Nanobody designs against a DUF460 domain-containing protein

The target was a DUF460 domain-containing protein from a Candidatus Aenigmatarchaeota archaeon.

Target sequence, possibly a single domain: MKTGERQILIGGIDVGLHTSIALLDLSGEIVCLDTLVHPKNSQTLDHMMDCGNVLIMSTDRAKPPSQMKKLASSISAKMILPAKNMTKKKKRLLILDFLEEEIKMNDHEKSALASAIFAYKKFRPSFKKLQDRLEKDKKPHEFERLRNELFLKMVKDINRPFRK

Starting nanobody, numbered sequentially along the chain: QVQLQESGGGLVQAGGSLRLSCAASGRTSNYAIMGWFRQAPGTEREFVAAINRGTGNTYYADSVKGRFTISIDKAKNTVYLQMNSLKPEDTAVYYCAAALSRSNLEDADYWGQGTQVTVSS

Modelled complex:
């Protein structure tokens, strides 16, 4: 059942014969972790839209595949990419650090989830700083709204051309 | 470190209803999907129903569609299985499971101990 509500999501994707998709909300909870068998791009897009509003896409490659670029363009998502291709060890350590336990998943799901975590970690220090400030100001109830506003601002600035 | 605790099983006459509960504790934010499986003696464990915590999407085995409803109380990290129009064929031990993905649910990292449901004719 679609909810009609569109939660803001950060996505990691592993494109190939099997395409795996990991979607995190802004609190770092896993909303979706799924593998599609030989999907057309339209099927992948429908799946992501069914989960929510994906504003960020990432992958484990420094040079993203053309299929991923097309997916990101189709939904106007910004891309966050690693400086170099992620090794299996790096992906495993990112996941273990994030989840604080070993959990079963296939290699494609590991790649998708590690990519989502990599992207999420670019925002986490700013979210923590905001949270700490609001706790100090005795306004913790404002965190989710202000975090979402902060995220939207940060996303707009990704890959912005230089201006004088 | 997730623990799952089922409750609500019991003996009921055919046509009756039961509601099962599965309370999750520990680090529950790391998985996306919870569901129910059942196993009668001498049979393989079979999928019953599942729900995605984040989207609210639900999935049902054909044998229970229209009779069973899965729901979640996210604040309590508790999943419910409302079982209506029960048949003797529904007699089984019902297990709760939690996993990162639907494809991993049959071999999930976390399982409850099971609760017996017995439907008499």
């Amino acid at each position: 059942m679609k909810t009609g509500e569109r939660q803001i999501l950060i996505g990691g994707i592993d494109v190939g014969l099997h395409t795996s998709i990991a979607l995190l909300d802004l609190s770092g909870e896993i909303v979706c972790l799924d593998t599609l068998v030989h999907p057309k791009n339209s099927q992948t897009l429908d799946h992501m839209m069914d989960c929510g509003n994906v504003l960020i896409m990432s992958t484990d490659r420094a040079k993203p595949p053309s299929q991923m670029k097309k997916l990101a363009s189709s939904i106007s998502a910004k891309m966050i990419l690693p400086a170099k291709n992620m090794t299996k060890k790096k992906k495993r350590l990112l996941i273990l650090d994030f989840l604080e336990e070993e959990i079963k998943m296939n290699d494609h799901e590991k790649s998708a989830l590690a990519s989502a975590i990599f992207a999420y970690k670019k925002f986490r220090p700013s979210f923590k700083k905001l949270q700490d400030r609001l706790e100090k100001d005795k306004k913790p109830h404002e965190f989710e709204r202000l975090r979402n506003e902060l995220f939207l601002k940060m996303v707009k600035d990704i890959n912005r051309p230089f201006r004088k | 470190q997730v623990q799952l605790q089922e409750s609500g099983g019991g003996l009921v006459q055919a046509g009756g209803s039961l509601r099962l509960s599965c309370a999750a504790s520990g680090r529950t934010s790391n998985y996306a999907i919870m569901g129910w499986f059942r196993q009668a003696p001498g049979t393989e464990r079979e999928f019953v129903a599942a729900i995605n915590r984040g989207t609210g999407n639900t999935y049902y085995a054909d044998s229970v569609k229209g009779r069973f409803t899965i729901s979640i109380d996210k604040a309590k990290n508790t999943v419910y299985l409302q079982m209506n129009s029960l048949k003797p064929e529904d007699t089984a031990v019902y297990y709760c499971a939690a996993a990162l993905s639907r494809s991993n649910l049959e071999d999930a990292d976390y399982w409850g101990q099971g609760t017996q449901v017995t439907v008499s004719s």

All structures and binding effects described here were predicted by computer, not measured at the bench.

The first design made the substitution Leu100Val in the binder's CDR3 and gave a predicted gain. Leucine had packed against the target's Leu33 and Ile103, and valine kept both while adding Ile30. The binder's Ser29 also formed a backbone hydrogen bond with target Ile30, and its Asp107 made further contact with target Lys104. The shorter side chain may have let the loop settle closer to this hydrophobic patch. This design became the template.

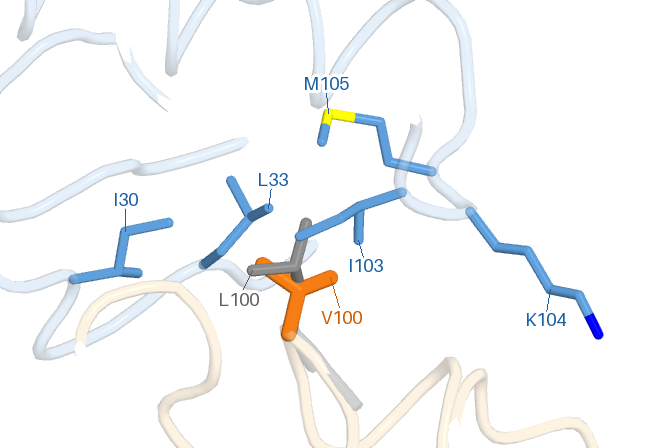
Leu100Val near target Ile30, Leu33 and Ile103, with the old side chain in gray, the new in orange and target residues in blue. In every panel, a dashed line is a polar contact in that particular model; the text follows the consensus of the predictions, so the two can differ.

Thr55Ile, in CDR2, left predicted binding about the same. Both side chains rested against the target's Cys51, so the extra hydrocarbon found no new partner, and the binder's Asn57 lost a hydrogen bond to target Asp50. Threonine was retained.

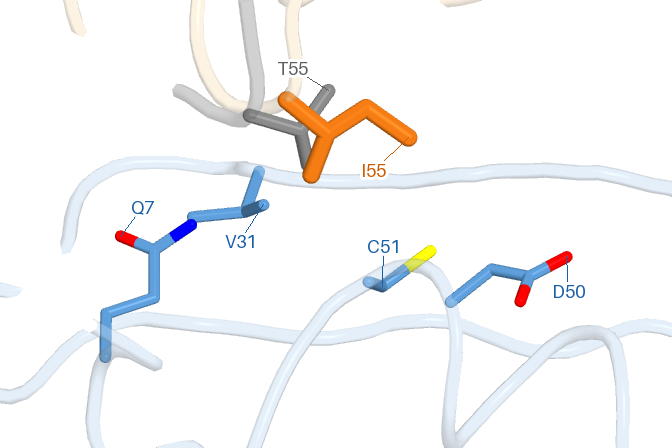
Thr55Ile beside target Asp50 and Cys51.

Val100Phe brought a large predicted loss. Valine had fitted among the target's Ile30, Leu33 and Ile103, but with phenylalanine the binder could not be placed reliably. The patch probably lacked room for a rigid aromatic ring, and the template kept valine.

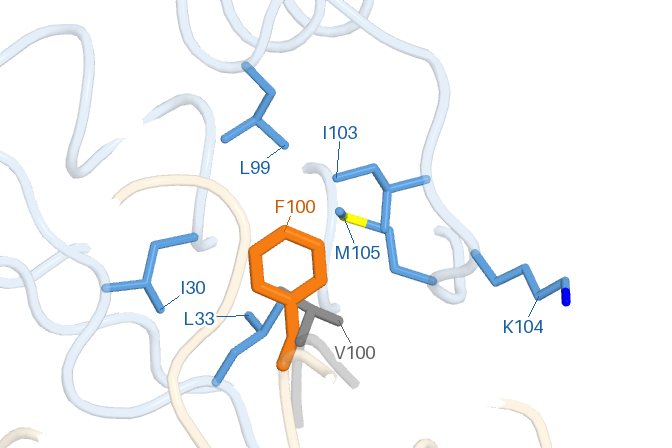
Val100Phe among target Ile30, Leu33, Leu99 and Ile103.

With Arg102Leu in CDR3, the prediction hardly moved. Arginine had only grazed the target's Leu33 and Asp34, and leucine made no lasting contact, which suggested that the position contributed little. The substitution was not adopted.

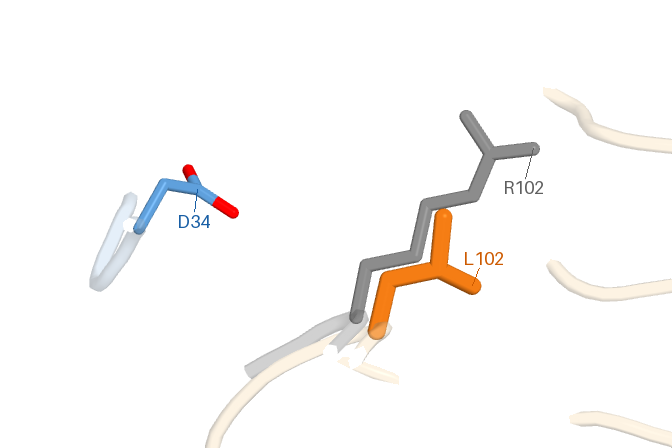
Arg102Leu near target Asp34.

Gly54Leu, in CDR2, produced a predicted loss. Leucine leaned on the target's Val31, but the glycine's backbone hydrogen bond to target Gln7 disappeared. In CDR1, the binder's Arg27 lost hydrogen bonds to the target backbone at Phe98 and Leu99, and its Ser29 came away from target Glu29. The added hydrophobic contact apparently did not make up for these, so glycine stayed.

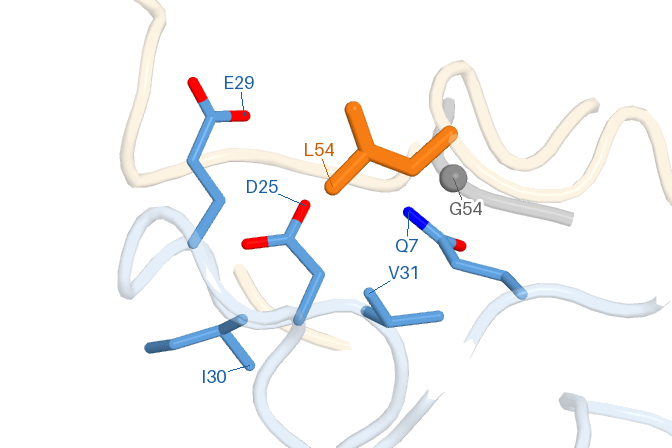
Gly54Leu near target Gln7, Glu29 and Val31.

Ala32Ile in CDR1 and Asn104Val in CDR3 together yielded a predicted gain. Isoleucine kept alanine's contact with the target's Ile30 and extended to Cys32. Valine gave up asparagine's hydrogen bonds to target Glu109 and the Lys104 backbone, lying against Lys104 and Met105 instead. Nearby, the binder's Val100 reached target Met105, and its Ser101 and Ser103 gained hydrogen bonds to target Glu109 and Asn106, respectively. Binder Arg27 and Ser29 lost some contacts. Broader hydrophobic packing plausibly outweighed those losses, although neither substitution was tested alone. Both entered the template.

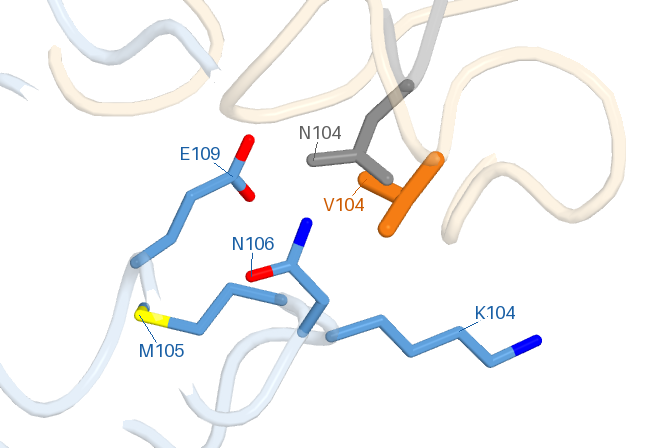
Asn104Val beside target Lys104, Met105, Asn106 and Glu109.

A predicted loss followed from Val100Met with Arg102Lys. Methionine held on to the target's Leu33 and Ile103 and reached Ile30 and Leu99, but left Met105. Lysine made no stable contact where arginine had made little. Despite some new contacts elsewhere, the binder's Tyr31 lost its hold on target Glu101 and Ile103. Methionine seemed the likelier cause, since position 102 had tolerated leucine and a longer side chain could have displaced the tyrosine from their shared Ile103. Neither substitution was kept.

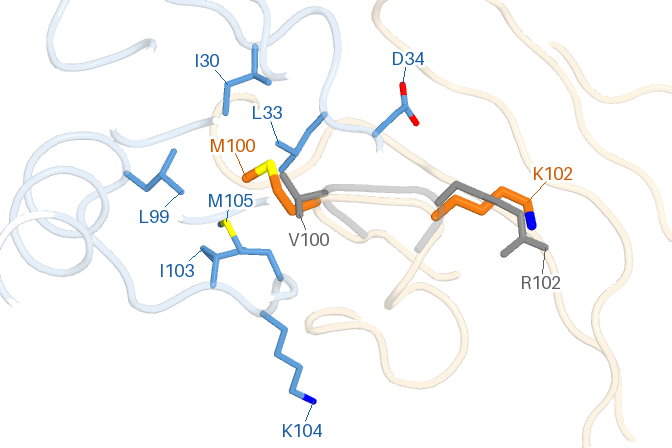
Val100Met and Arg102Lys with target Leu33, Asp34, Leu99, Ile103 and Met105.

The design combining Tyr31His and Ser101Leu showed a large predicted loss. The tyrosine had hydrogen-bonded to the target's Glu101 and packed against it and Ile103, while the serine had touched target Leu33 and hydrogen-bonded to Glu109. No dependable binding arrangement emerged for the variant. Histidine has less reach than tyrosine and leucine has no hydroxyl, so either could have been responsible. The template was unchanged.

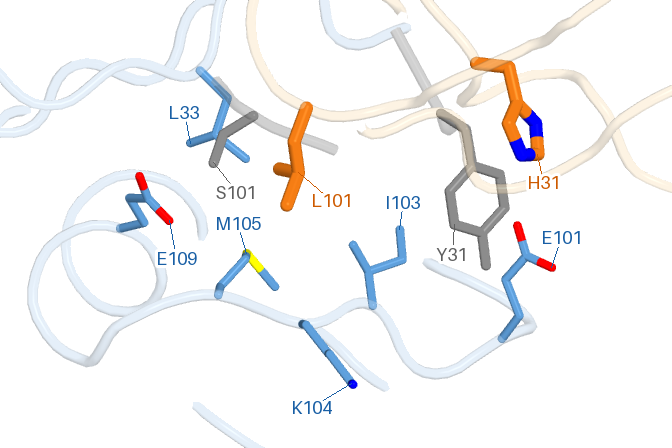
Tyr31His and Ser101Leu with target Leu33, Glu101, Ile103 and Glu109.

Arg27Lys with Ser103Asn came out as a predicted loss. Lysine preserved the hydrogen bond to the backbone of target Leu99, but not the arginine's salt bridge and backbone hydrogen bond with Glu100. Asparagine bonded only to target Glu109, whereas serine had also engaged Asn106. These conservative substitutions each shed polar interactions, suggesting that geometry mattered as well as charge and polarity. Both were dropped.

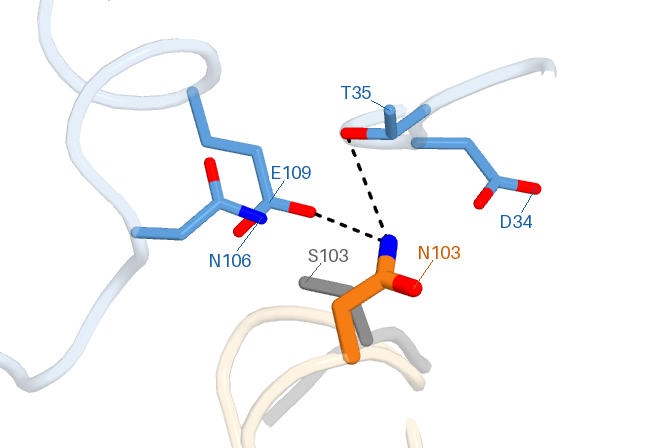
Ser103Asn near target Asn106 and Glu109.

Pairing Tyr31Trp with Ile32Leu in CDR1 led to a large predicted loss. Tryptophan still lay against the target's Ile103 but lost the tyrosine's hydrogen bond and packing with Glu101. Leucine retained the isoleucine's contacts with target Ile30 and Cys32 and added Val31. Losing Glu101 was the visible cost, though leucine's different branching might also have fitted poorly. The template stood.

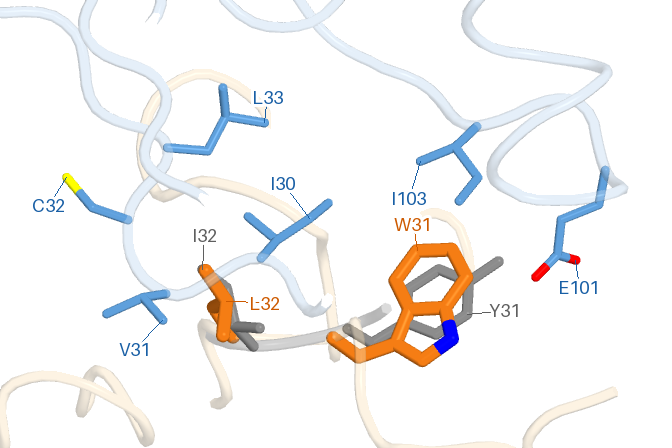
Tyr31Trp and Ile32Leu with target Ile30, Val31, Cys32, Glu101 and Ile103.

For Arg27Asn with Ile32Leu, the result was a large predicted loss. The template's contacts at these positions, with target Leu99 and Glu100 and with Ile30 and Cys32, gave way to an uncertain placement of the binder. Short, neutral asparagine could not have replaced the salt bridge to target Glu100. Leucine had now appeared in two large predicted losses, but never alone, so its share remained unclear. This pair was set aside.

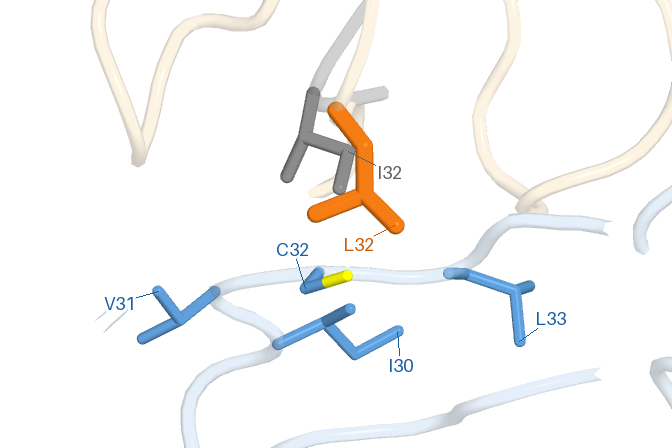
Ile32Leu, overlaid on the earlier design's pose, beside target Ile30, Val31 and Cys32.

Tyr31Pro and Val100Ile jointly caused a large predicted loss. Proline had none of the tyrosine's contacts with target Glu101 and Ile103, and isoleucine kept Ile103 while losing Leu33 and Met105. The binder shifted: its Thr28 and Ser29 took up hydrogen bonds to target Glu101, its Arg27 lost the bond to target Leu99 and the salt bridge to Glu100, and its Asn30 left target Ile103. Proline may have reshaped CDR1, but the two effects could not be separated. Neither was carried forward.

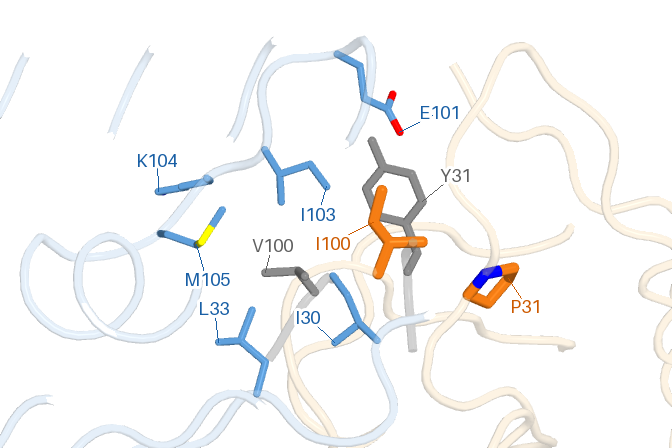
Tyr31Pro and Val100Ile with target Leu33, Glu101, Ile103 and Met105.

Gly54Arg and Asn57Arg, both in CDR2, delivered a predicted gain. Neither position had a consistent target contact in the template. The binder's Arg54 formed a salt bridge with target Glu29, hydrogen-bonded to the Ile30 backbone and packed against Val31. Its Arg57 formed a salt bridge with target Asp50 and both stacked against and hydrogen-bonded to His47. Binder Asp109 lost contact with target Lys104. Long, positive side chains appeared to suit these acidic neighbors, offering polar interactions that leucine at 54 could not, though their separate contributions were unknown. The pair joined the template.

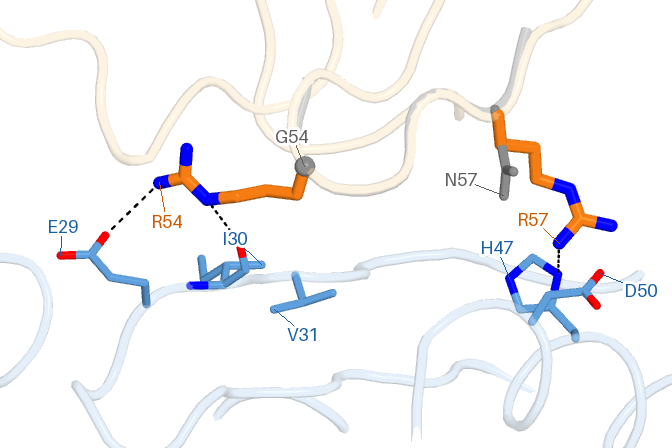
Gly54Arg and Asn57Arg with target Glu29, Ile30, Val31, His47 and Asp50.

A large predicted loss came with Asn52Gln in CDR2 and Ser101Ala in CDR3. The asparagine had hydrogen-bonded to the backbone of target Val31, and the serine had contacted target Leu33 and Glu109. The variant had no convincing modelled position on the target. Glutamine may have been too long for the backbone bond, and alanine, like leucine before it, lacked the hydroxyl for Glu109. Both substitutions were discarded.

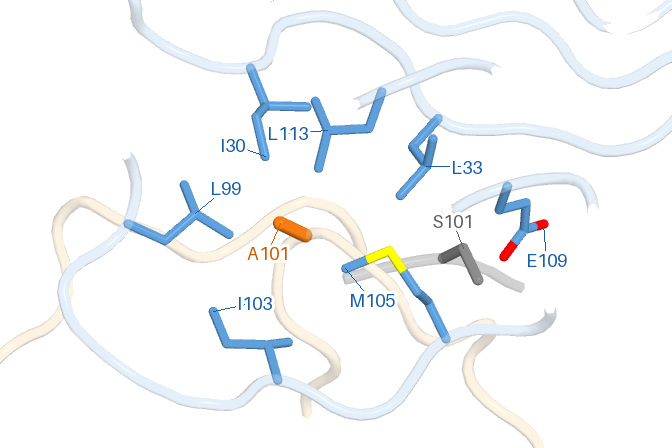
Ser101Ala, overlaid on the earlier design's pose, near target Leu33, Met105 and Glu109.

Tyr59Ser in CDR2 with Asp109Phe in CDR3 made no appreciable predicted difference. The tyrosine had just brushed target Asp34 and His47, and the aspartate target Ile103 and Lys104. Neither replacement engaged the target consistently, as might be expected at the interface's edge, and the template was left as it was.

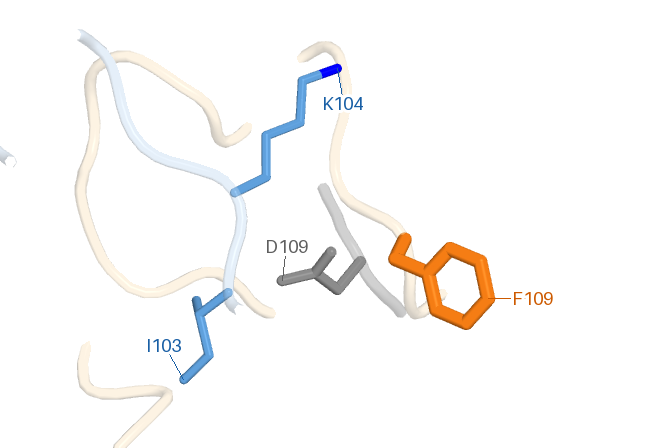
Asp109Phe near target Ile103 and Lys104.

The best design carried Ala32Ile, Gly54Arg, Asn57Arg, Leu100Val and Asn104Val. It showed a large predicted gain over the starting nanobody, with a confidently modelled interface.

Final sequence: QVQLQESGGGLVQAGGSLRLSCAASGRTSNYIIMGWFRQAPGTEREFVAAINRRTGRTYYADSVKGRFTISIDKAKNTVYLQMNSLKPEDTAVYYCAAAVSRSVLEDADYWGQGTQVTVSS

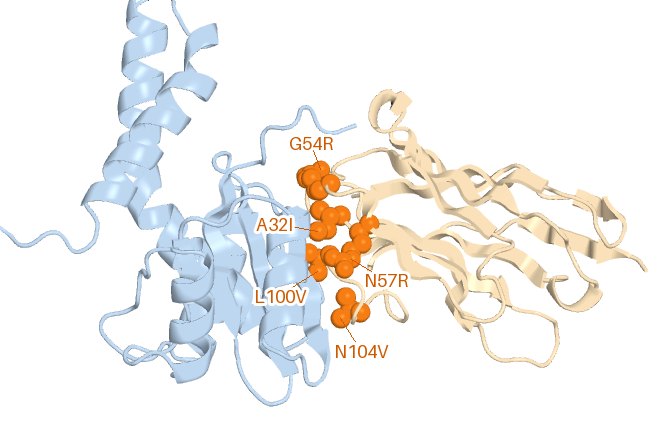
The final complex, with the target in pale blue, the binder in pale orange and side chains that differ from the start as orange spheres.

Overall, the predictions favored compact, branched hydrophobic side chains at the center of the interface: binder Val100 against target Leu33, Ile103 and Met105, binder Ile32 against target Ile30 and Cys32, and binder Val104 against target Lys104 and Met105. Around these they favored arginines at binder positions 27, 54 and 57, facing target Glu100, Glu29 and Asp50, respectively. The remaining polar anchors were binder Tyr31 at target Glu101, binder Asn52 at the backbone of target Val31, and binder Ser101 and Ser103 at target Glu109. Binder positions 55, 59, 102 and 109 tolerated some change without predicted benefit.

The predictions most clearly disfavored phenylalanine at binder position 100 and leucine at 54. They also argued against methionine or isoleucine at 100, leucine at 32, and even conservative replacements of Arg27 or the other polar anchors, although that evidence came only from paired substitutions.